A phenylalanine on one strand of the target, a DUF35 domain-containing protein from Bacillaceae, lay at the centre of the site bound by a modelled nanobody. All structures here were computed, and the effect of each edit was judged from predictions rather than measured.

The target sequence was: MDIRKLLKSILQQYGHDVVYVEKDRRFRCSCYSERSGESADPNCPKCFGTSFYVTFRKVKVRRVISSVPETLIGVNKLTEEGNVTLKAYVYYMEYDAYPKEGDLILEVDWKNGIPVNIKEKLFISVVEPKLGDQGRVEFYQVYCRYTPKGANDDDALSTH

The starting nanobody was: QVQLQESGGGLVEAGGSLRLSCLGSGLNSNYGGMGWFRQAPGKEREFVASIDWLVGVTNYADSVKGRFTISRDNAKNTVYLQMSSLKPEDTAVYYCAGRVGRLRYVWGQGTQVTVSS

Backbone model:
Amino acid sequence: MDIRKLLKSILQQYGHDVVYVEKDRRFRCSCYSERSGESADPNCPKCFGTSFYVTFRKVKVRRVISSVPETLIGVNKLTEEGNVTLKAYVYYMEYDAYPKEGDLILEVDWKNGIPVNIKEKLFISVVEPKLGDQGRVEFYQVYCRYTPKGANDDDALSTH
Amino acid sequence: QVQLQESGGGLVEAGGSLRLSCLGSGLNSNYGGMGWFRQAPGKEREFVASIDWLVGVTNYADSVKGRFTISRDNAKNTVYLQMSSLKPEDTAVYYCAGRVGRLRYVWGQGTQVTVSS
Repeated sequence: MDIRKLLKSILQQYGHDVVYVEKDRRFRCSCYSERSGESADPNCPKCFGTSFYVTFRKVKVRRVISSVPETLIGVNKLTEEGNVTLKAYVYYMEYDAYPKEGDLILEVDWKNGIPVNIKEKLFISVVEPKLGDQGRVEFYQVYCRYTPKGANDDDALSTH
Repeated sequence: QVQLQESGGGLVEAGGSLRLSCLGSGLNSNYGGMGWFRQAPGKEREFVASIDWLVGVTNYADSVKGRFTISRDNAKNTVYLQMSSLKPEDTAVYYCAGRVGRLRYVWGQGTQVTVSS
């Protein structure tokens, strides 16, 4: 059984498209403070809070929500804020999707193949390549955490 | 067999306007990124503007902000660069670039823009 072909078939039947936000760590976003090391603008619609130049691509995925924390050292805490939750979102991606830690996944509504609304913004914490017998990547399990949507994130979608 | 074709360059007086076009064929709809770069004589090629046609985010070099506007027409597979308030320093060969894979880009042949003082 060719695992790459099996996953492709599963994603075609049961998967969905997301917008993958890929950081380019060579270049800072224009919203970045020149003070270096300061937080990016979490509401910036150009970089979605990453502080780097980003590019976008459509990726077919399958998502599950897991009770296992995205890190083994993470502790589920209900803080004074009451809003912090350690949900493990697991995405399955094909071997040629090349996910990277620190990138984002946008769950979006689609209209005519175009993203029209951002439902969720997810931060990629851990990328776990699943290897075959000879060390070939067969697919990826991508562990994500929820990231609050920035107030201006939907503004990025308005220039279609 | 992705191809990019620029048009719209020419000679214009300072303070004038030009609109560059970049027609793309064979582009992959899963990747959305096109942009303009320019190269003046004796200088390295520099970024001018970019637009993502999947999401729509635009970026501009500081030297052109407020004067240049990038836009797209997805039905025509065309990206435009509207250049206004042109300066002699904007004189360069303007190149269109398009993303065709995760790490793969293609370039157009370039179109000359000359701004006389």

Numbering runs sequentially along each chain, not by an antibody scheme. The binder's CDR2 gathered Asp52, Leu54, Val55 and Val57 around target Phe56. CDR1 lay against target Arg57 and Lys58, while CDR3 reached target Glu22 and Tyr98. Each step edited the best design so far, called the parent sequence.

The first step, Asn30→Leu + Gly32→Asn in CDR1, gave a much poorer predicted binder. Asn30 had rested on target Lys58, sharing a backbone hydrogen bond with it, and Gly32 had grazed target Phe56. The variant could not be placed reliably. A side chain at 32 may have crowded the strand, but the two edits were not tested apart.

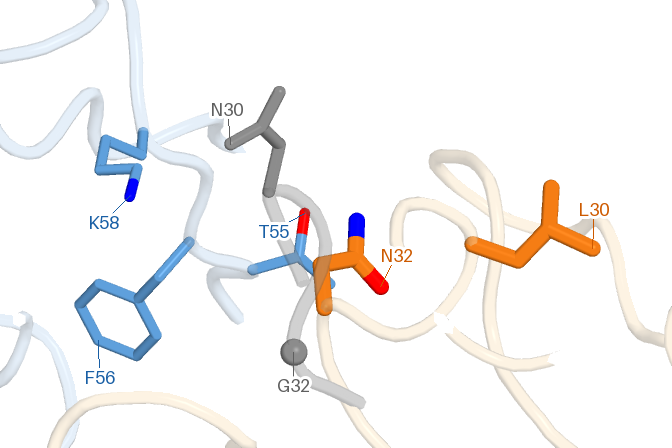
Asn30→Leu + Gly32→Asn overlaid on the parent's pose near target Thr55, Phe56 and Lys58, with old side chains gray, new ones orange and target residues blue. These views use one predicted model apiece and draw its polar contacts as dashes; only those that persist from model to model count as bonds in the text.

Ser50→Met + Gly56→Asn, in CDR2, also made a far poorer predicted binder. Ser50 had been just within reach of target Tyr53, and Gly56 of target Ala156, Thr159 and His160. No dependable pose emerged, and such light contacts did not explain why.

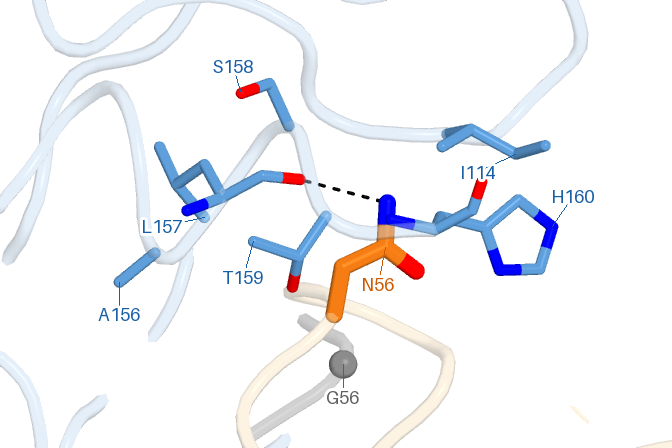
Gly56→Asn beside target residues Ala156 through His160.

Gly33→Thr in CDR1 produced a better predicted binder. The glycine had made no consistent contact, whereas threonine brushed target Thr55 and Phe56. Its small, branched side chain may have filled a gap or steadied the loop. The gain came even though binder Arg102 lost its salt bridge to target Glu22. This variant became the parent sequence.

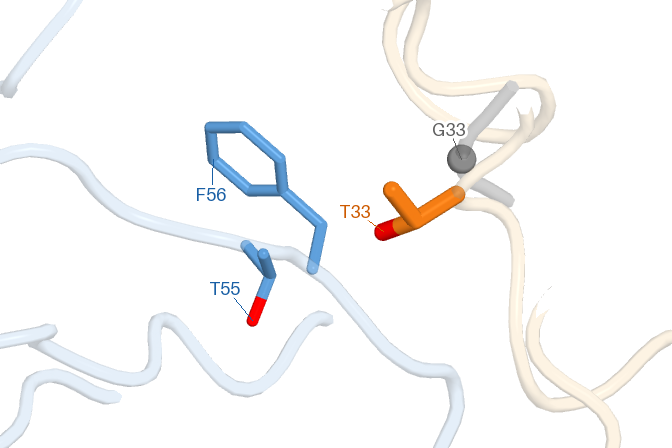
Gly33→Thr next to target Thr55 and Phe56.

With Val57→Tyr in CDR2, the design was a much poorer predicted binder. Valine had nestled against target Lys46 and Phe56, and the tyrosine variant found no convincing pose. The space there was probably too tight for an aromatic ring.

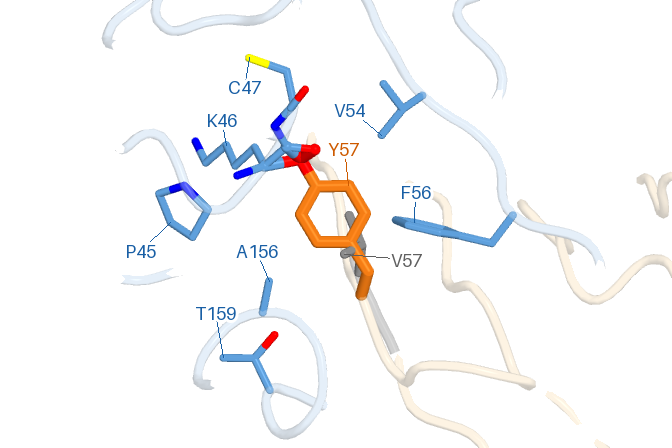
Val57→Tyr among target Pro45, Lys46 and Phe56.

Next came Gly56→Asp, a far poorer predicted binder. The glycine's backbone had hydrogen-bonded to target Thr159, but with aspartate the complex was left uncertain. A negative charge may have been unwelcome near the run of aspartates preceding target Ala156.

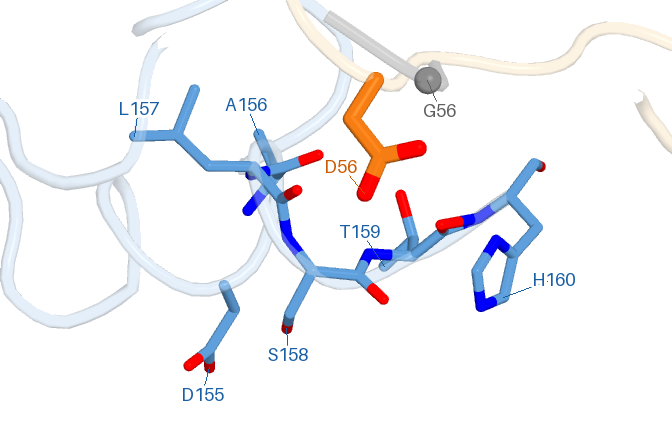
Gly56→Asp overlaid on the parent's pose near target Asp155, Ala156 and Thr159.

Val55→Thr + Val57→Leu likewise yielded a much poorer predicted binder. Both valines had pressed on target Phe56, with Val55 also meeting target Ala156 and Leu157, and Val57 meeting target Lys46. Threonine put a hydroxyl into a hydrophobic contact, while leucine added length. Either could have accounted for the lack of a reliable pose.

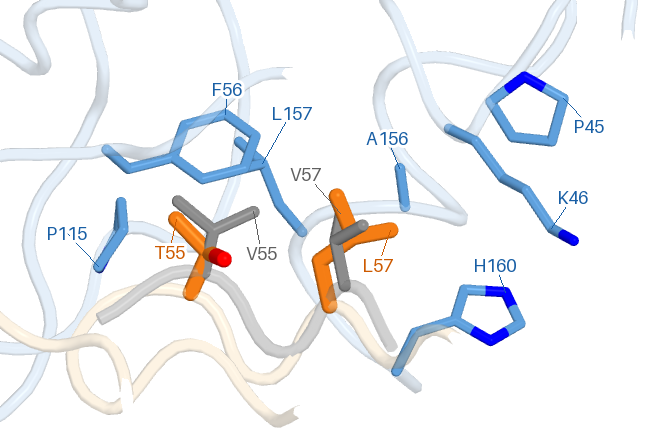
Val55→Thr + Val57→Leu around target Lys46, Phe56, Ala156 and Leu157.

The CDR2 pair Asp52→Glu + Gly56→Tyr was a better predicted binder. Aspartate had only leaned on target Phe56. Glutamate, one carbon longer, also lay against target Thr55 and hydrogen-bonded to the backbone of Phe56. Tyr56 exchanged the glycine's bond to target Thr159 for a backbone-to-backbone bond with target Ala156, and rested on target Ser158. These additions apparently outweighed binder Leu54's loss of contact with target Val19 and Pro115. Neither edit could be credited alone, and both entered the parent sequence.

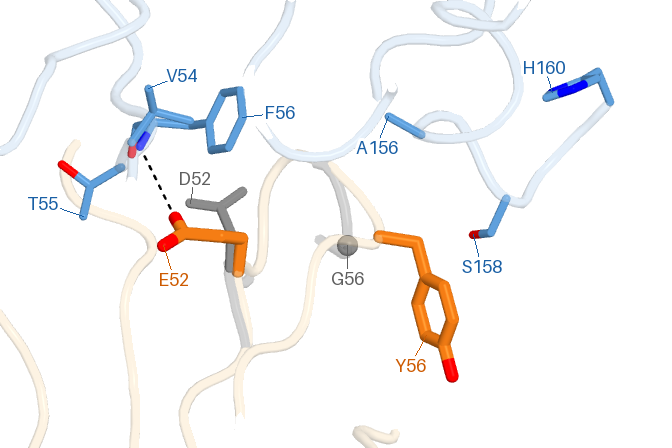
Asp52→Glu + Gly56→Tyr with target Thr55, Phe56, Ala156 and Ser158.

Tyr31→Val + Tyr56→Arg gave a poorer predicted binder. In CDR1, Tyr31 had lain against target Arg57, which valine failed to reach. Arg56 kept the backbone bond to target Ala156 and contacted target Leu157 as well as Ser158. Elsewhere, binder Asn30 lost its bond to target Lys58, binder Leu54 shifted from target Phe56 toward Pro115, and binder Arg102 approached the like-charged target Arg57. A loosened hold on the strand was a plausible cause, though the edits were not separated.

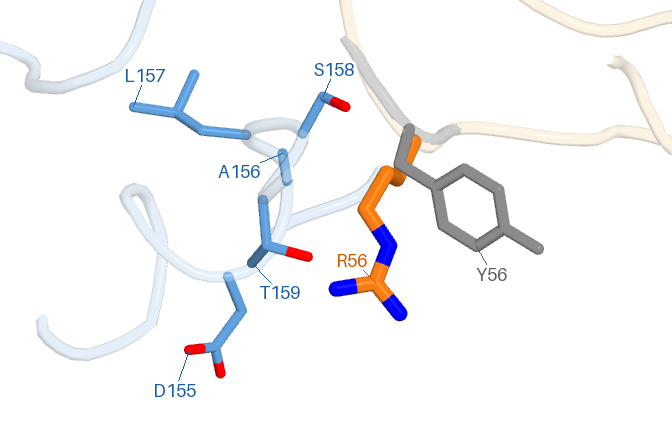
Tyr56→Arg alongside target Ala156, Leu157 and Ser158.

A better predicted binder came from Thr58→Gln + Arg102→Tyr. In CDR2, Gln58 preserved the backbone hydrogen bond to target Lys46. In CDR3, Tyr102 rested on target Tyr98 as arginine had, but brought no positive charge near target Arg57 and Lys100. Binder Ser50 also gained a hydrogen bond to target Tyr53. Reduced repulsion may have helped, although each edit's share was unknown. Both were carried forward.

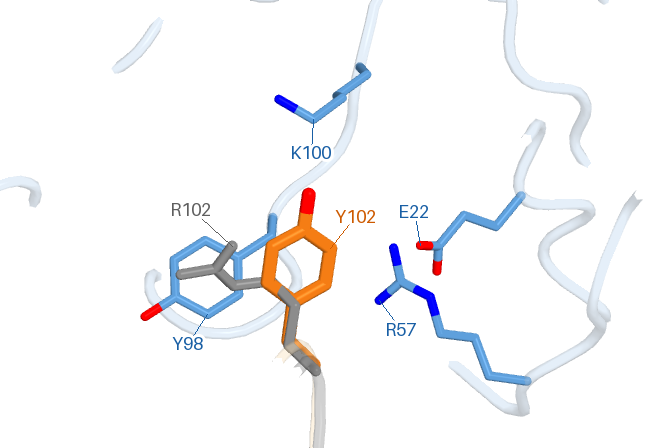
Arg102→Tyr near target Glu22, Arg57, Tyr98 and Lys100.

Tyr102→Val on its own made a poorer predicted binder. Valine kept the contact with target Tyr98 and added target Arg57 and Ala97, and binder Leu103 moved onto Tyr98 too. However, binder Thr33 came away from target Thr55. The extra contacts seemingly did not make up for that shift and the missing ring.

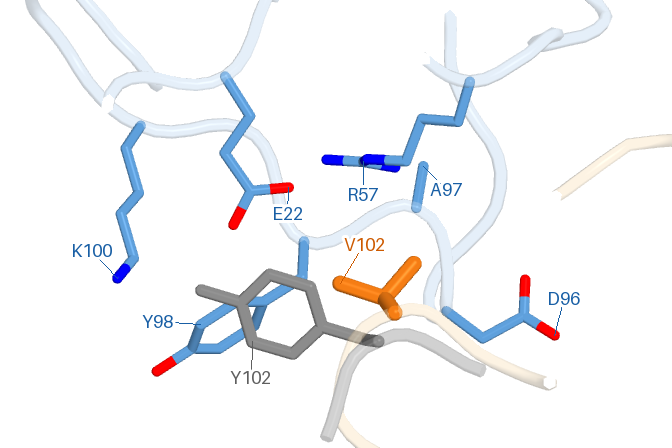
Tyr102→Val beside target Arg57, Ala97 and Tyr98.

The combination Tyr102→Val + Leu103→Arg was again a poorer predicted binder than the parent sequence. Arg103 reached target Tyr98, whereas the parent's leucine had no lasting contact. Val102 sat as in the previous step, and binder Thr33 again left target Thr55, so the arginine did not rescue the valine edit.

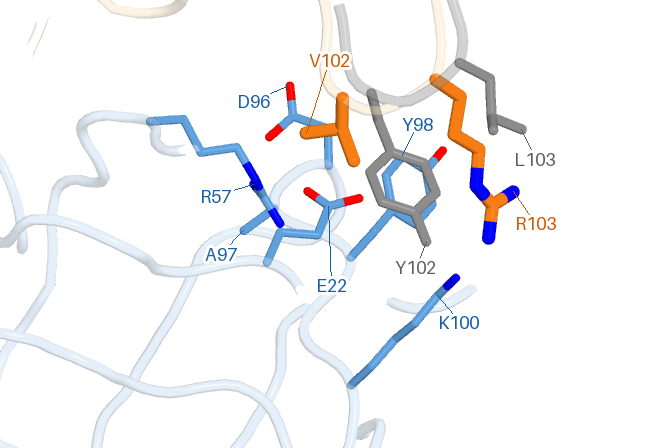
Tyr102→Val + Leu103→Arg near target Arg57, Ala97 and Tyr98.

Ser29→Ala + Arg99→Leu resulted in a poorer predicted binder. In CDR1, alanine gave up the serine's faint contact with target Lys58. In CDR3, Arg99 had formed a salt bridge with target Glu22 and a hydrogen bond with target Thr55, while leucine merely skimmed Thr55. Losing those polar bonds was the likelier cost, even though repulsion from target Arg57 was relieved and binder Tyr102 settled against Glu22.

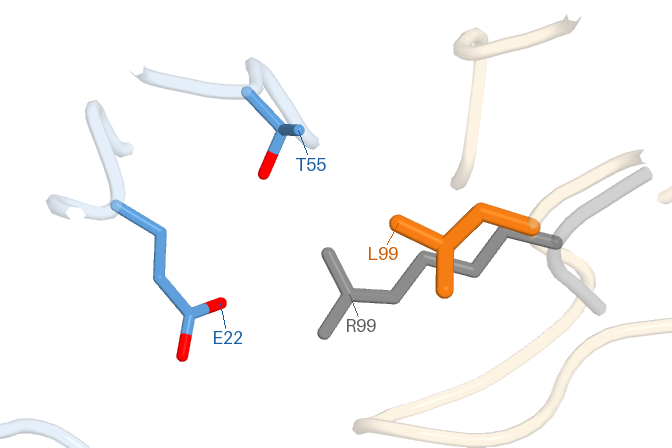
Arg99→Leu facing target Glu22 and Thr55.

Tyr56→Gly + Val57→Tyr, which moved the tyrosine one place along CDR2, was a far poorer predicted binder. In the parent sequence, Tyr56 had bonded to the backbone of target Ala156 and rested on Thr159, while Val57 met target Lys46 and Phe56. The variant had no trustworthy pose. Earlier parents had accommodated Gly56, so suspicion fell mainly on Tyr57, which had already fared badly alone.

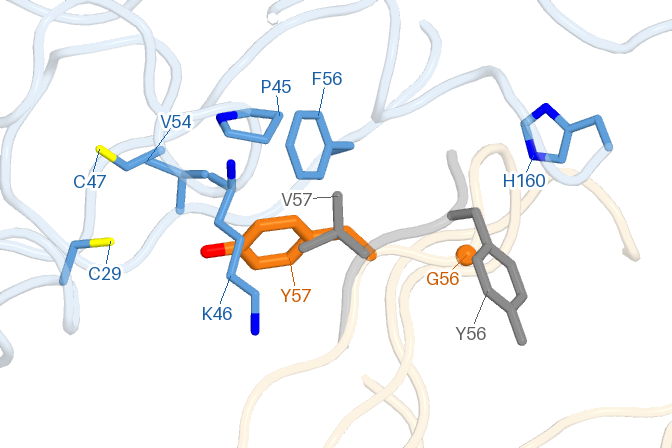
Tyr56→Gly + Val57→Tyr overlaid on the parent's pose near target Lys46, Phe56 and His160.

The single edit Val55→Leu produced a much poorer predicted binder. Valine had fitted against target Phe56 and Ala156, and with leucine the binder could not be positioned with confidence. Both residues are hydrophobic, which suggested that size and branching mattered here too.

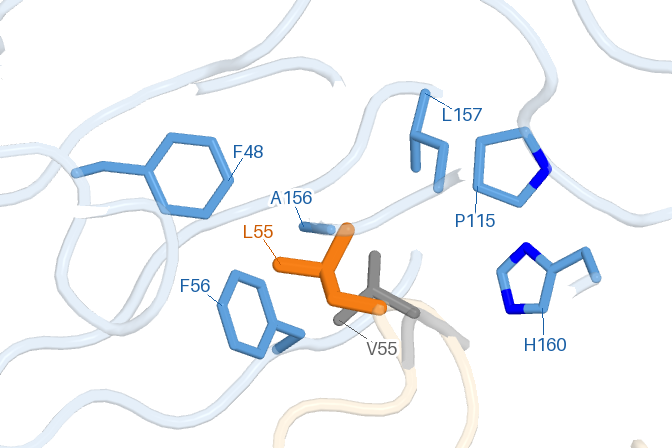
Val55→Leu overlaid on the parent's pose near target Phe56, Pro115, Ala156 and Leu157.

Ser29→Pro + Tyr102→Trp was a poorer predicted binder. Proline grazed target Lys58 much as serine had. Tryptophan spread beyond target Tyr98 to Glu22, Arg57 and Lys100, while the hydrogen bond to target Tyr53 passed from binder Ser50 to the backbone of binder Tyr60. The bulkier ring may have nudged the binder, or proline may have strained CDR1, but the contacts did not settle the cause.

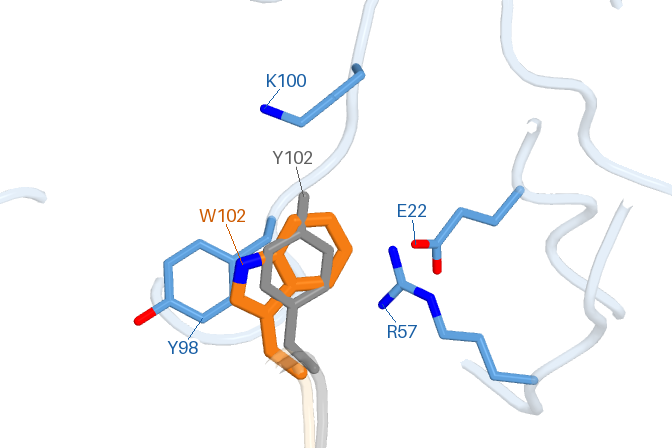
Tyr102→Trp among target Glu22, Arg57, Tyr98 and Lys100.

The best design overall carried Gly33→Thr + Asp52→Glu + Gly56→Tyr + Thr58→Gln + Arg102→Tyr. It was a far better predicted binder than the start, although its modelled interface was only moderately certain.

Its sequence was: QVQLQESGGGLVEAGGSLRLSCLGSGLNSNYGTMGWFRQAPGKEREFVASIEWLVYVQNYADSVKGRFTISRDNAKNTVYLQMSSLKPEDTAVYYCAGRVGYLRYVWGQGTQVTVSS

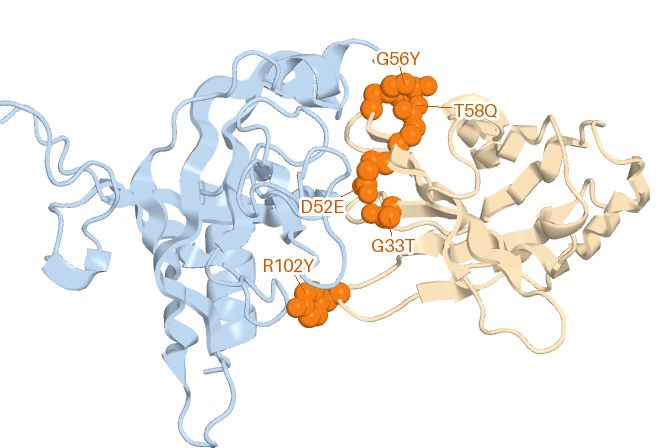
The final complex, with the target pale blue, the binder pale orange and side chains that differ from the start as orange spheres.

The predictions favored a close hydrophobic fit around target Phe56, supplied by binder Leu54 and compact valines at 55 and 57. Along the same target strand, they favored a small threonine at binder position 33, a glutamate at 52 long enough to reach the backbone, and retention of Asn30 and Tyr31 against target Lys58 and Arg57. At the edges, the preferred binder had Tyr56 by target Ala156, backbone bonding from position 58 to target Lys46, Ser50 bonded to target Tyr53, Arg99 paired with target Glu22, and a neutral tyrosine at 102 on target Tyr98. Several of these preferences rested only on paired edits, and Leu54 was never varied. The clearest things to avoid were larger side chains at binder positions 55 and 57, aspartate at 56, and valine in place of the ring at 102.